The target is the helix-hairpin-helix domain-containing protein from a Caldilineaceae bacterium.

Target sequence: MTAMSRTAKFAIGTLALLWVLTGCTFPPPAGGARETTPAAAAAQPVDVLDVPGFDLVNLNDMTSKQLRATIPDFGLRMVREFFEYQPYVSISQFRREIGKYVDAEQVAFYEQYVFVPVDFNESDQETVKQIPGIDDAEAAALLEARPYDSREAFLAKIAQYVTSEQLDRARHYLTD

Starting binder sequence: QRRRRRRRIRRILRILEEILRMIERAIRMFKEMEEAAKERGDGDELDIIEMIIIVLLEMRGFIKQMIMRLRRQL

The predicted pose of the binder on its target:
């Protein structure tokens, strides 16, 4: 019956826009922290987009701007739906939720540009397979060797299956 | 010392959870406004409302991430 007053609705909308306009960005978890200057908060470094396998959008640590800049032909409707189901715990969850809106071919297309962060002890086999060089056999072996005491122990096991370049990329798939 | 740090973290978590509830209420309100604007056929209002909802969802994701990180420190 009684909606919020026009003033209250306007105030909430204005506050949301101020959040965006202030360019307040929060750094990713500080593993290997290089200081980023606050002045670059609204702009993404171009060099990140040129790194193979590193151009992927972290589905749990993303912005609307990053999604639209990274995924070809990506509209505001899909930005909205990607955020609706955050946080993601598995790539199977992403496929299921986004698959409500688009077909499997389109979901597979999106998967070329995004990833769900991998937890070295908890993520399922499909989520671990996002890591370059890790297919069914390697992922099964990684899961069989659980639990890992650390991220470094997990990466050491991955190193048995992948090139050093792939290992360097694998670090970026892991949770904090 | 460690008990003081954990009490501080729990206090911050309560504040963040309250902010999250406020964001979720705002999202529901703007989704209701979106439905009303659809019935009126007001395309300009719909465009503005959709941008606001996207911003609020992005804010929600950020707050959820902060909460998760802090809970791991308990």
């Amino acid at each position: 019956m009684t909606a919020m007053s026009r003033t209250a609705k306007f105030a909430i909308g204005t506050l949301a826009l101020l959040w965006v306009l202030t360019g307040c960005t929060f750094p990713p978890p500080a593993g290997g922290a290089r200081e980023t200057t606050p002045a670059a908060a609204a702009a993404q470094p171009v060099d990140v987009l040129d790194v193979p396998g590193f151009d992927l959008v972290n589905l749990n640590d993303m912005t609307s701007k990053q999604l639209r800049a990274t995924i070809p032909d990506f509209g505001l409707r899909m930005v909205r739906e990607f955020f609706e189901y955050q946080p993601y715990v598995s790539i199977s969850q992403f496929r299921r939720e986004i698959g409500k809106y688009v077909d499997a071919e389109q979901v597979a297309f999106y998967e070329q540009y995004v990833f769900v962060p991998v937890d070295f002890n908890e993520s399922d086999q499909e989520t671990v397979k996002q890591i370059p060089g890790i297919d069914d056999a390697e992922a099964a072996a990684l899961l069989e060797a659980r639990p890992y005491d650390s991220r470094e122990a997990f990466l050491a096991k991955i190193a048995q299956y992948v090139t050093s370049e792939q290992l360097d990329r694998a670090r970026h798939y892991l949770t904090d | 010392q460690r008990r003081r740090r954990r009490r501080r973290i729990r206090r911050i978590l309560r504040i963040l959870e309250e902010i999250l509830r406020m964001i979720e209420r705002a999202i529901r309100m703007f989704k209701e406004m979106e439905e009303a604007a659809k019935e009126r056929g007001d395309g300009d209002e719909l465009d503005i409302i959709e941008m606001i909802i996207i911003v609020l969802l992005e804010m929600r994701g950020f707050i959820k991430q902060m909460i998760m990180r802090l809970r791991r420190q308990l």

All structures and binding changes here are computed predictions, not measurements.

## Variant 1: R60K

Is the R60K variant going to bind the target worse? Prediction: yes, far worse than the starting design, which remains the incumbent.

Arg60, on the binder's second helix, hydrogen-bonds to the backbone of target Phe83 and Glu84. With lysine, no reliable bound arrangement emerges. The charge is unchanged, so arginine's reach and broad hydrogen-bonding group probably matter.

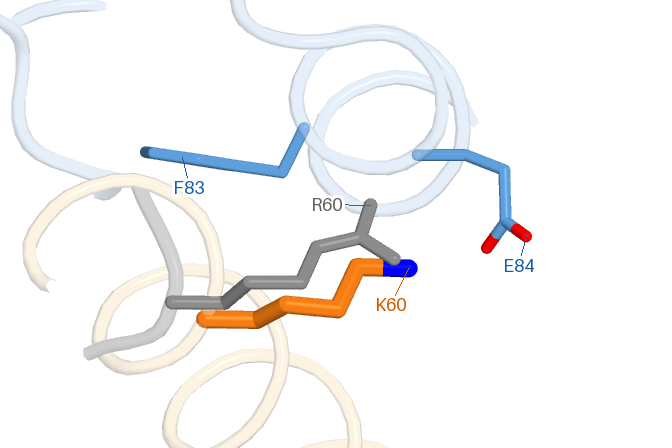
R60K beside target Phe83 and Glu84, with the old side chain gray, the new one orange and target residues blue. In every panel, a dashed line is a polar contact in that particular model; some don't hold up in repeat predictions, and the text doesn't count them.

## Variant 2: E50L

Would E50L be a step backward for this binder? Prediction: no, a step forward, making this the new incumbent.

On the second helix, Glu50 forms a salt bridge with target Arg77. Leucine instead nestles against target Leu76, Arg77 and Arg80, while binder Ile54 gains contact with target Val79. Arginine has a greasy stem beneath its charged tip, which may explain why this patch welcomes a hydrophobic partner.

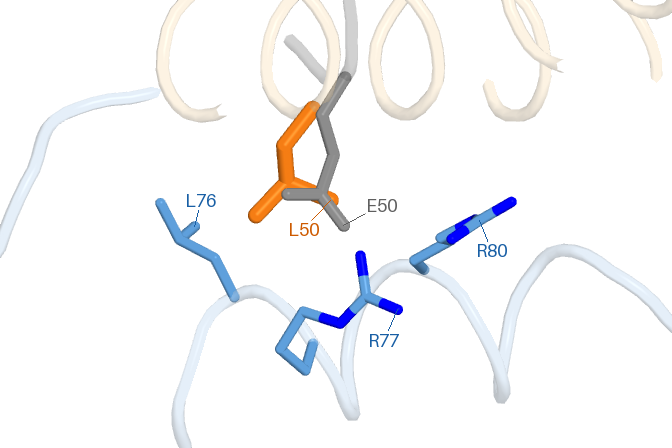
E50L with target Leu76, Arg77 and Arg80.

## Variant 3: D47Y

Where does D47Y stand against the incumbent in binding the target? Prediction: ahead, so the edit is carried forward with E50L.

Asp47, a helical turn from binder Leu50, has no lasting target contact. Tyrosine reaches target Leu76, plausibly extending the hydrophobic patch. Other contacts rearrange too, including a new salt bridge from binder Arg60 to target Glu84.

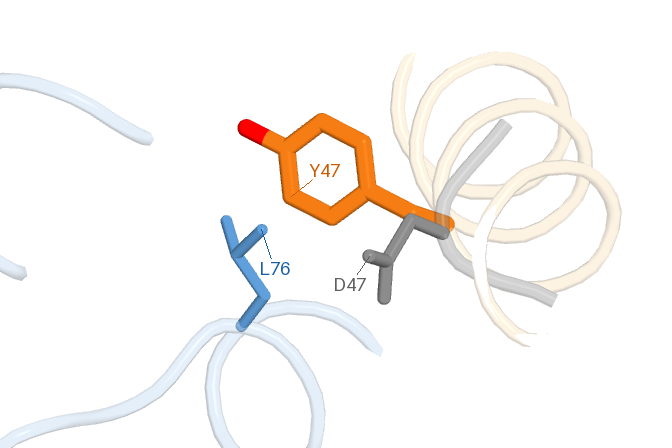
D47Y with target Leu76.

## Variant 4: E34K

Is E34K an edit I'd regret ordering? Prediction: probably, as binding gets much worse. The incumbent stays.

Glu34, on the binder's first helix, forms a salt bridge with target Arg80. With lysine, the binder cannot be placed with confidence. The likely cause is that reversing the charge turns attraction into repulsion.

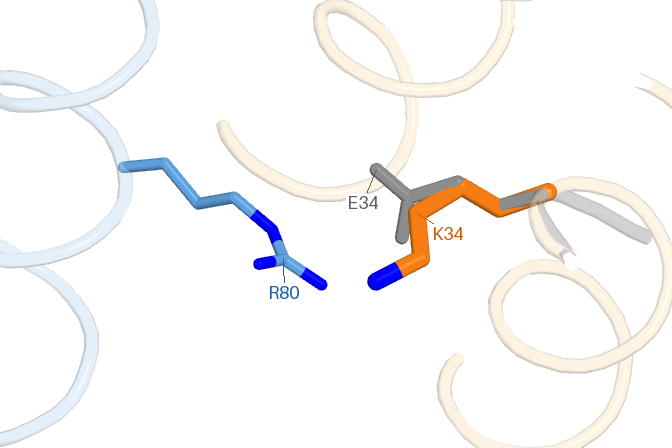
E34K laid onto the earlier design's pose, with target Arg80.

## Variant 5: M29L

What does M29L do to the strength of the complex? Prediction: nothing notable, and the edit is dropped.

Met29, on the first helix, rests against target Lys9, while leucine finds no consistent partner. That contact appears to contribute little.

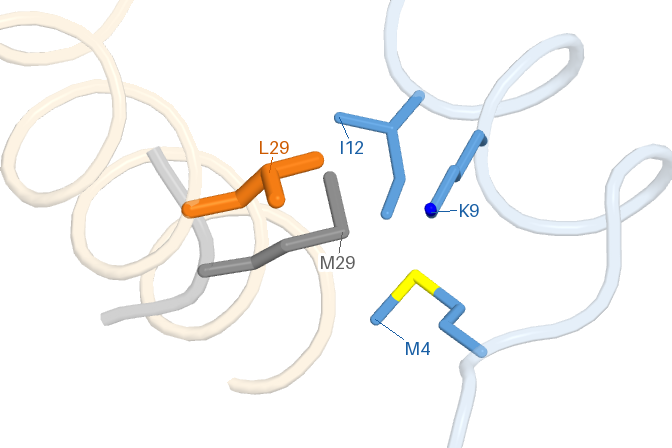
M29L with target Met4, Lys9 and Ile12.

## Variant 6: E34P

Will the E34P variant bind worse? Prediction: yes, by a wide margin, so the binder keeps Glu34.

Proline loses the salt bridge to target Arg80, and binder Arg60 loses its bridge to target Glu84. Proline may also distort the first helix, but both replacements at this position remove the acid, suggesting that the pairing with Arg80 matters.

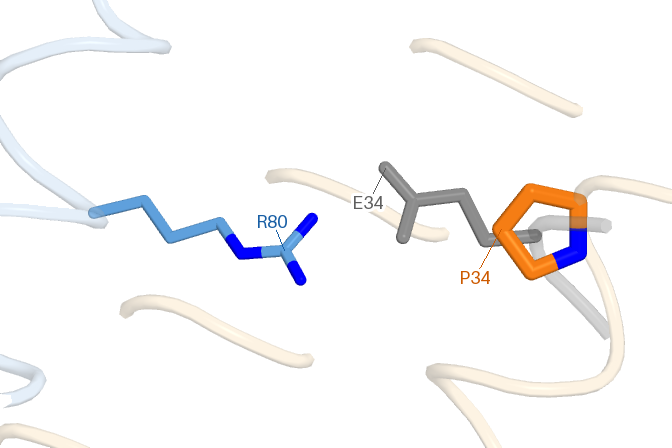
E34P with target Arg80.

## Variant 7: M59I

Would M59I set this binder back? Prediction: no, it is more like standing still. Methionine stays.

Met59, on the second helix, lies against target Trp19, which the shorter, branched isoleucine only grazes. The binder shifts and loses contacts with target Lys9, Ile12 and Ala16. The contacts don't explain why this costs so little.

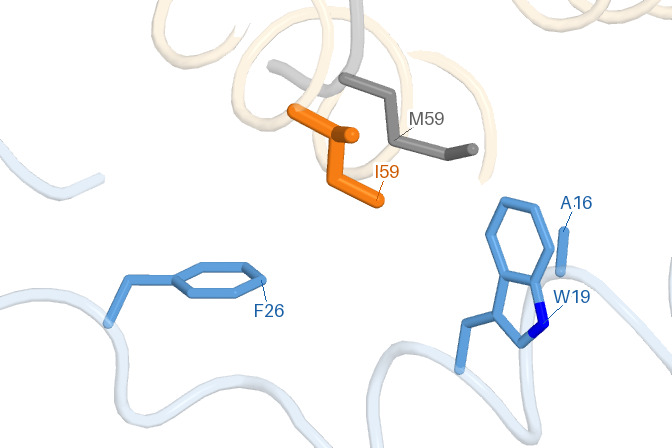
M59I with target Ala16, Trp19 and Phe26.

## Variant 8: E32Y

How does E32Y compare with the incumbent? Prediction: level with it, so the edit is not kept.

Neither Glu32 nor tyrosine holds a target contact from this spot on the first helix. An aromatic ring presumably adds little without a surface to lie on.

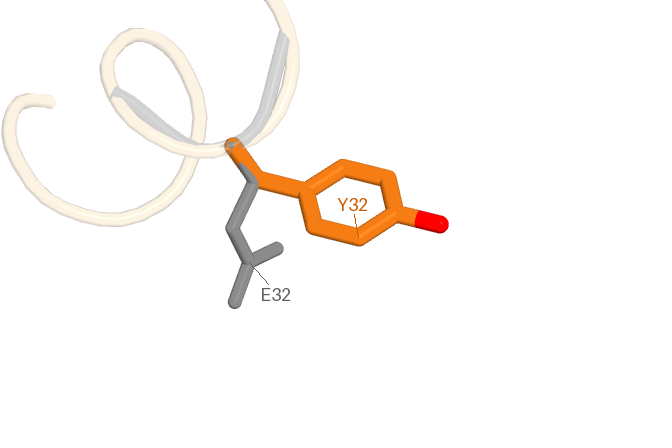
E32Y with the old binder laid onto the new pose and no target residue near enough to draw.

## Variant 9: M29F

Would I regret ordering M29F? Prediction: not really, as binding is about unchanged. The incumbent stands.

Phenylalanine keeps binder Met29's contact with target Lys9 and also reaches target Met4. Together with M29L, this suggests that neither more nor less packing here makes much difference.

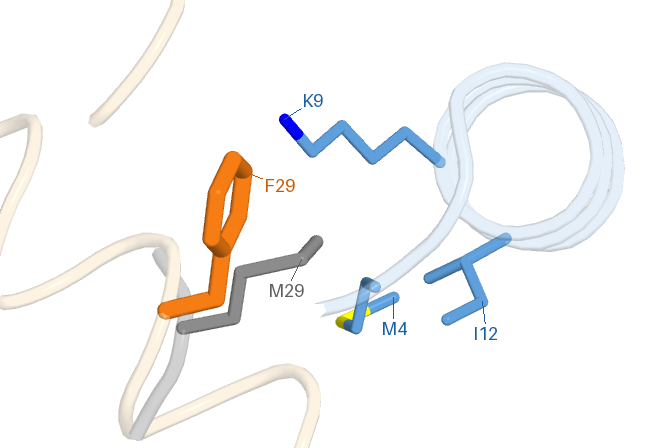
M29F with target Met4, Lys9 and Ile12.

## Variant 10: E32I

How does E32I affect the strength of the complex? Prediction: hardly at all, and glutamate stays.

Like binder Glu32, isoleucine finds no steady partner on the target, so trading charge for hydrophobicity seems to have little to act on. Binder Met29 loses touch with target Lys9 at no evident cost.

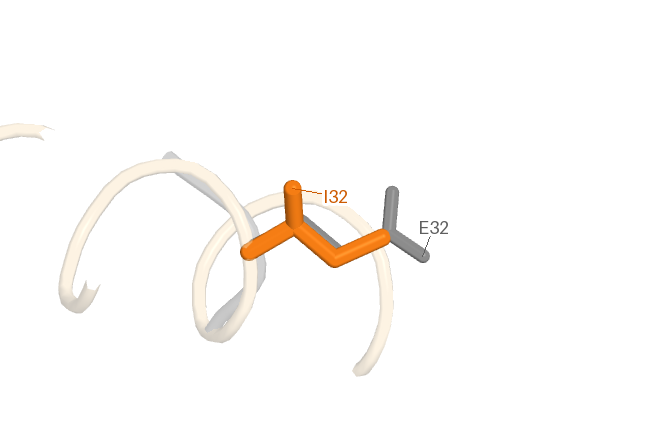
E32I with the old binder laid onto the new pose and no target residue within drawing range.

## Variant 11: K64I

Is the K64I variant going to bind less well? Prediction: no, about equally. The edit is set aside.

Lys64, on the second helix, leans on target Pro87, whereas isoleucine only brushes Gln86 and Pro87. The binder shifts: its Arg60 leaves target Glu84 for the backbone of Gln86, and its Arg69 pairs with target Asp61. These gains and losses may cancel.

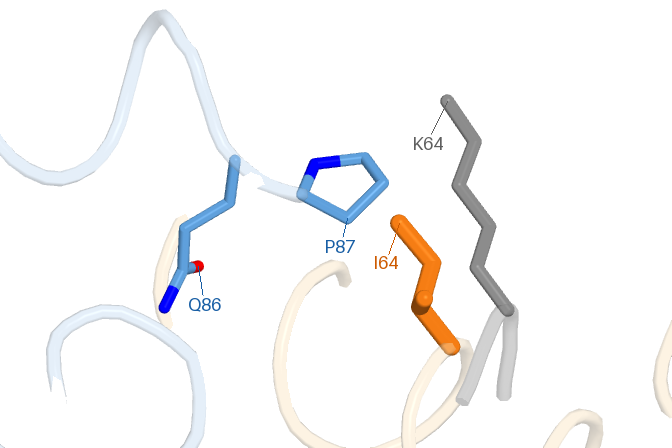
K64I with target Gln86 and Pro87.

## Variant 12: E32D

Would E32D be a step backward? Prediction: no, nor a step forward, so the incumbent holds.

Aspartate keeps the charge of binder Glu32 on a shorter side chain, and likewise makes no persistent target contact. The position's tolerance of aromatic, aliphatic and acidic residues fits a place outside the working interface.

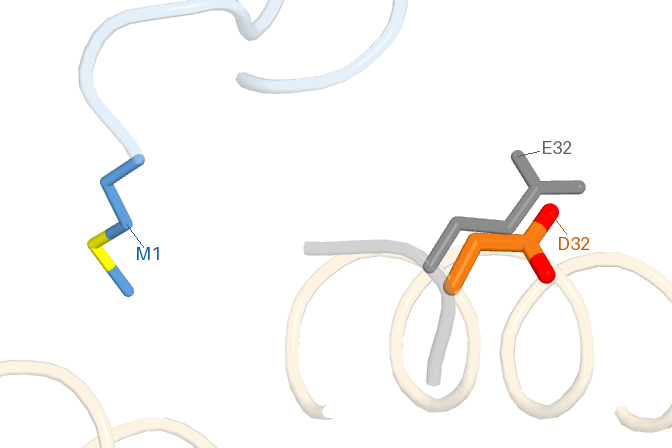
E32D with target Met1.

## Variant 13: E58S

Where does E58S land relative to the incumbent? Prediction: ahead of it, and the edit joins E50L and D47Y.

Glu58, on the second helix, hydrogen-bonds to target Ser64 and touches target Phe83. Serine gives up the hydrogen bonding but stays against Phe83, which binder Ile54 now reaches too. A small, neutral residue may let the helix settle against the ring without burying a charge.

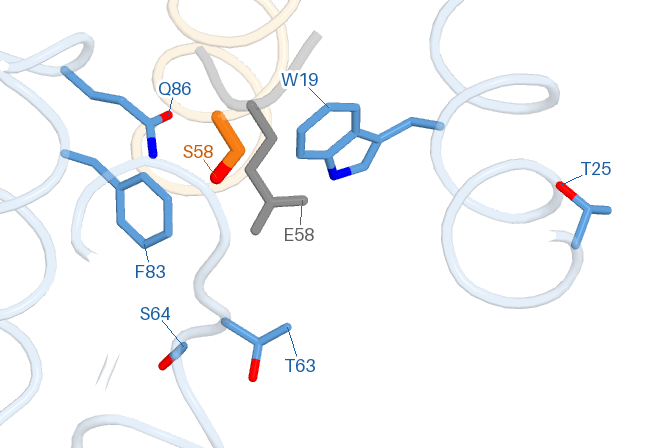
E58S with target Trp19, Thr25, Thr63, Ser64, Phe83 and Gln86.

## Variant 14: M22F

Is M22F an order I'd come to regret? Prediction: not really, since binding stays about the same. It is not adopted.

Met22, on the first helix, skims target Ala11 and Ile12. Phenylalanine makes fuller contact with Ile12, a reasonable hydrophobic match, and the contacts leave the lack of benefit unexplained.

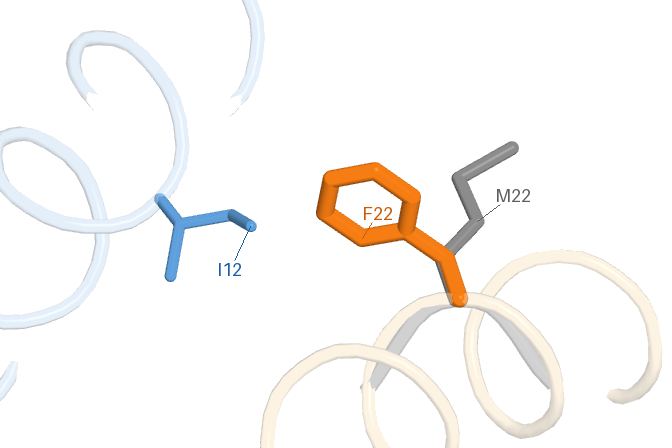
M22F with target Ile12, the old binder laid onto the new pose.

## Variant 15: K31Y

What does K31Y do to the strength of the complex? Prediction: little of note, so lysine remains.

Lys31, on the first helix, forms a salt bridge with target Glu84 but sits near the positive charge of target Arg80. Tyrosine lies against Arg80 and hydrogen-bonds to Glu84. New packing and reduced repulsion may just repay the lost bridge.

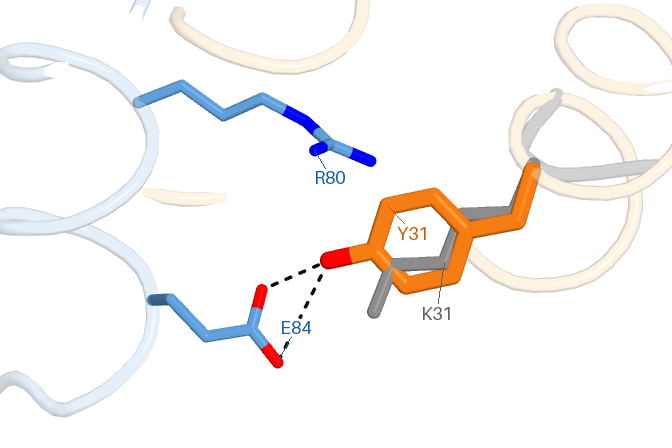
K31Y with target Arg80 and Glu84, the old binder laid onto the new pose.

## Variant 16: M22V

Will M22V bind the target worse? Prediction: no, about equally, and the incumbent is unchanged.

The smaller valine loses binder Met22's light touch on target Ala11 and Ile12. Since phenylalanine is also neutral, this position probably contributes little.

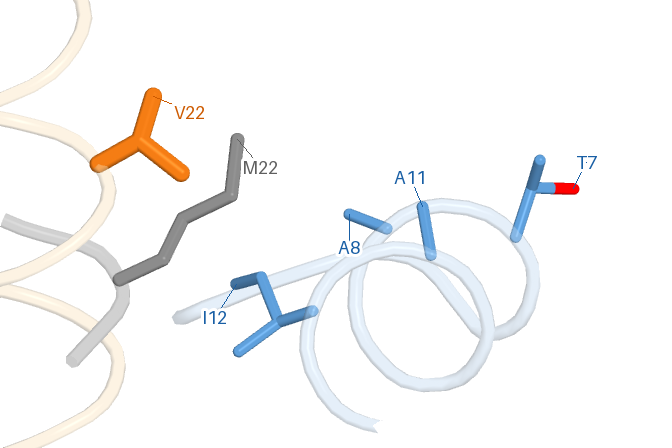
M22V with target Thr7, Ala8, Ala11 and Ile12.

## What this target wants

The best design combines D47Y, E50L and E58S. It is predicted to bind far better than the start, with a confidently modelled interface.

Final binder sequence: QRRRRRRRIRRILRILEEILRMIERAIRMFKEMEEAAKERGDGDELYIILMIIIVLLSMRGFIKQMIMRLRRQL

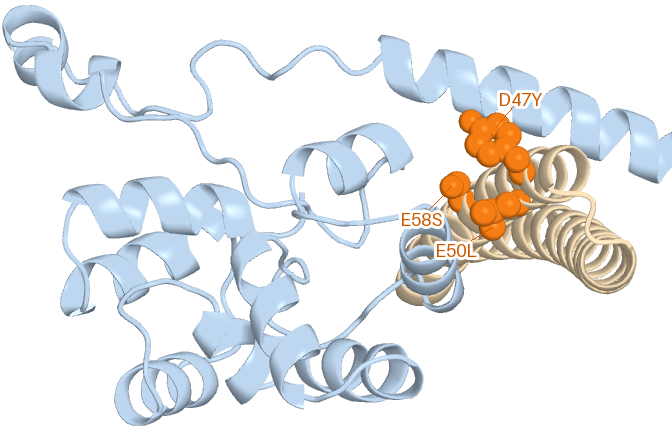
The final complex, with the target pale blue, the binder pale orange and side chains that differ from the start as orange spheres.

The predictions favor a largely hydrophobic face on the binder's second helix, where Tyr47, Leu50, Met51, Ile53, Ile54 and Leu57 cover the patch formed by target Leu76, Val79, Arg80 and Phe83. Beside that face, they prefer a small, neutral serine to glutamate at binder position 58.

They also favor specific polar partners: glutamate at binder position 34 for target Arg80, and arginine at binder position 60 for target Glu84 and its backbone. The edits to avoid are lysine or proline at 34 and even the conservative lysine at 60. Those tried at binder positions 22, 29, 31, 32, 59 and 64 leave predicted binding about where it was.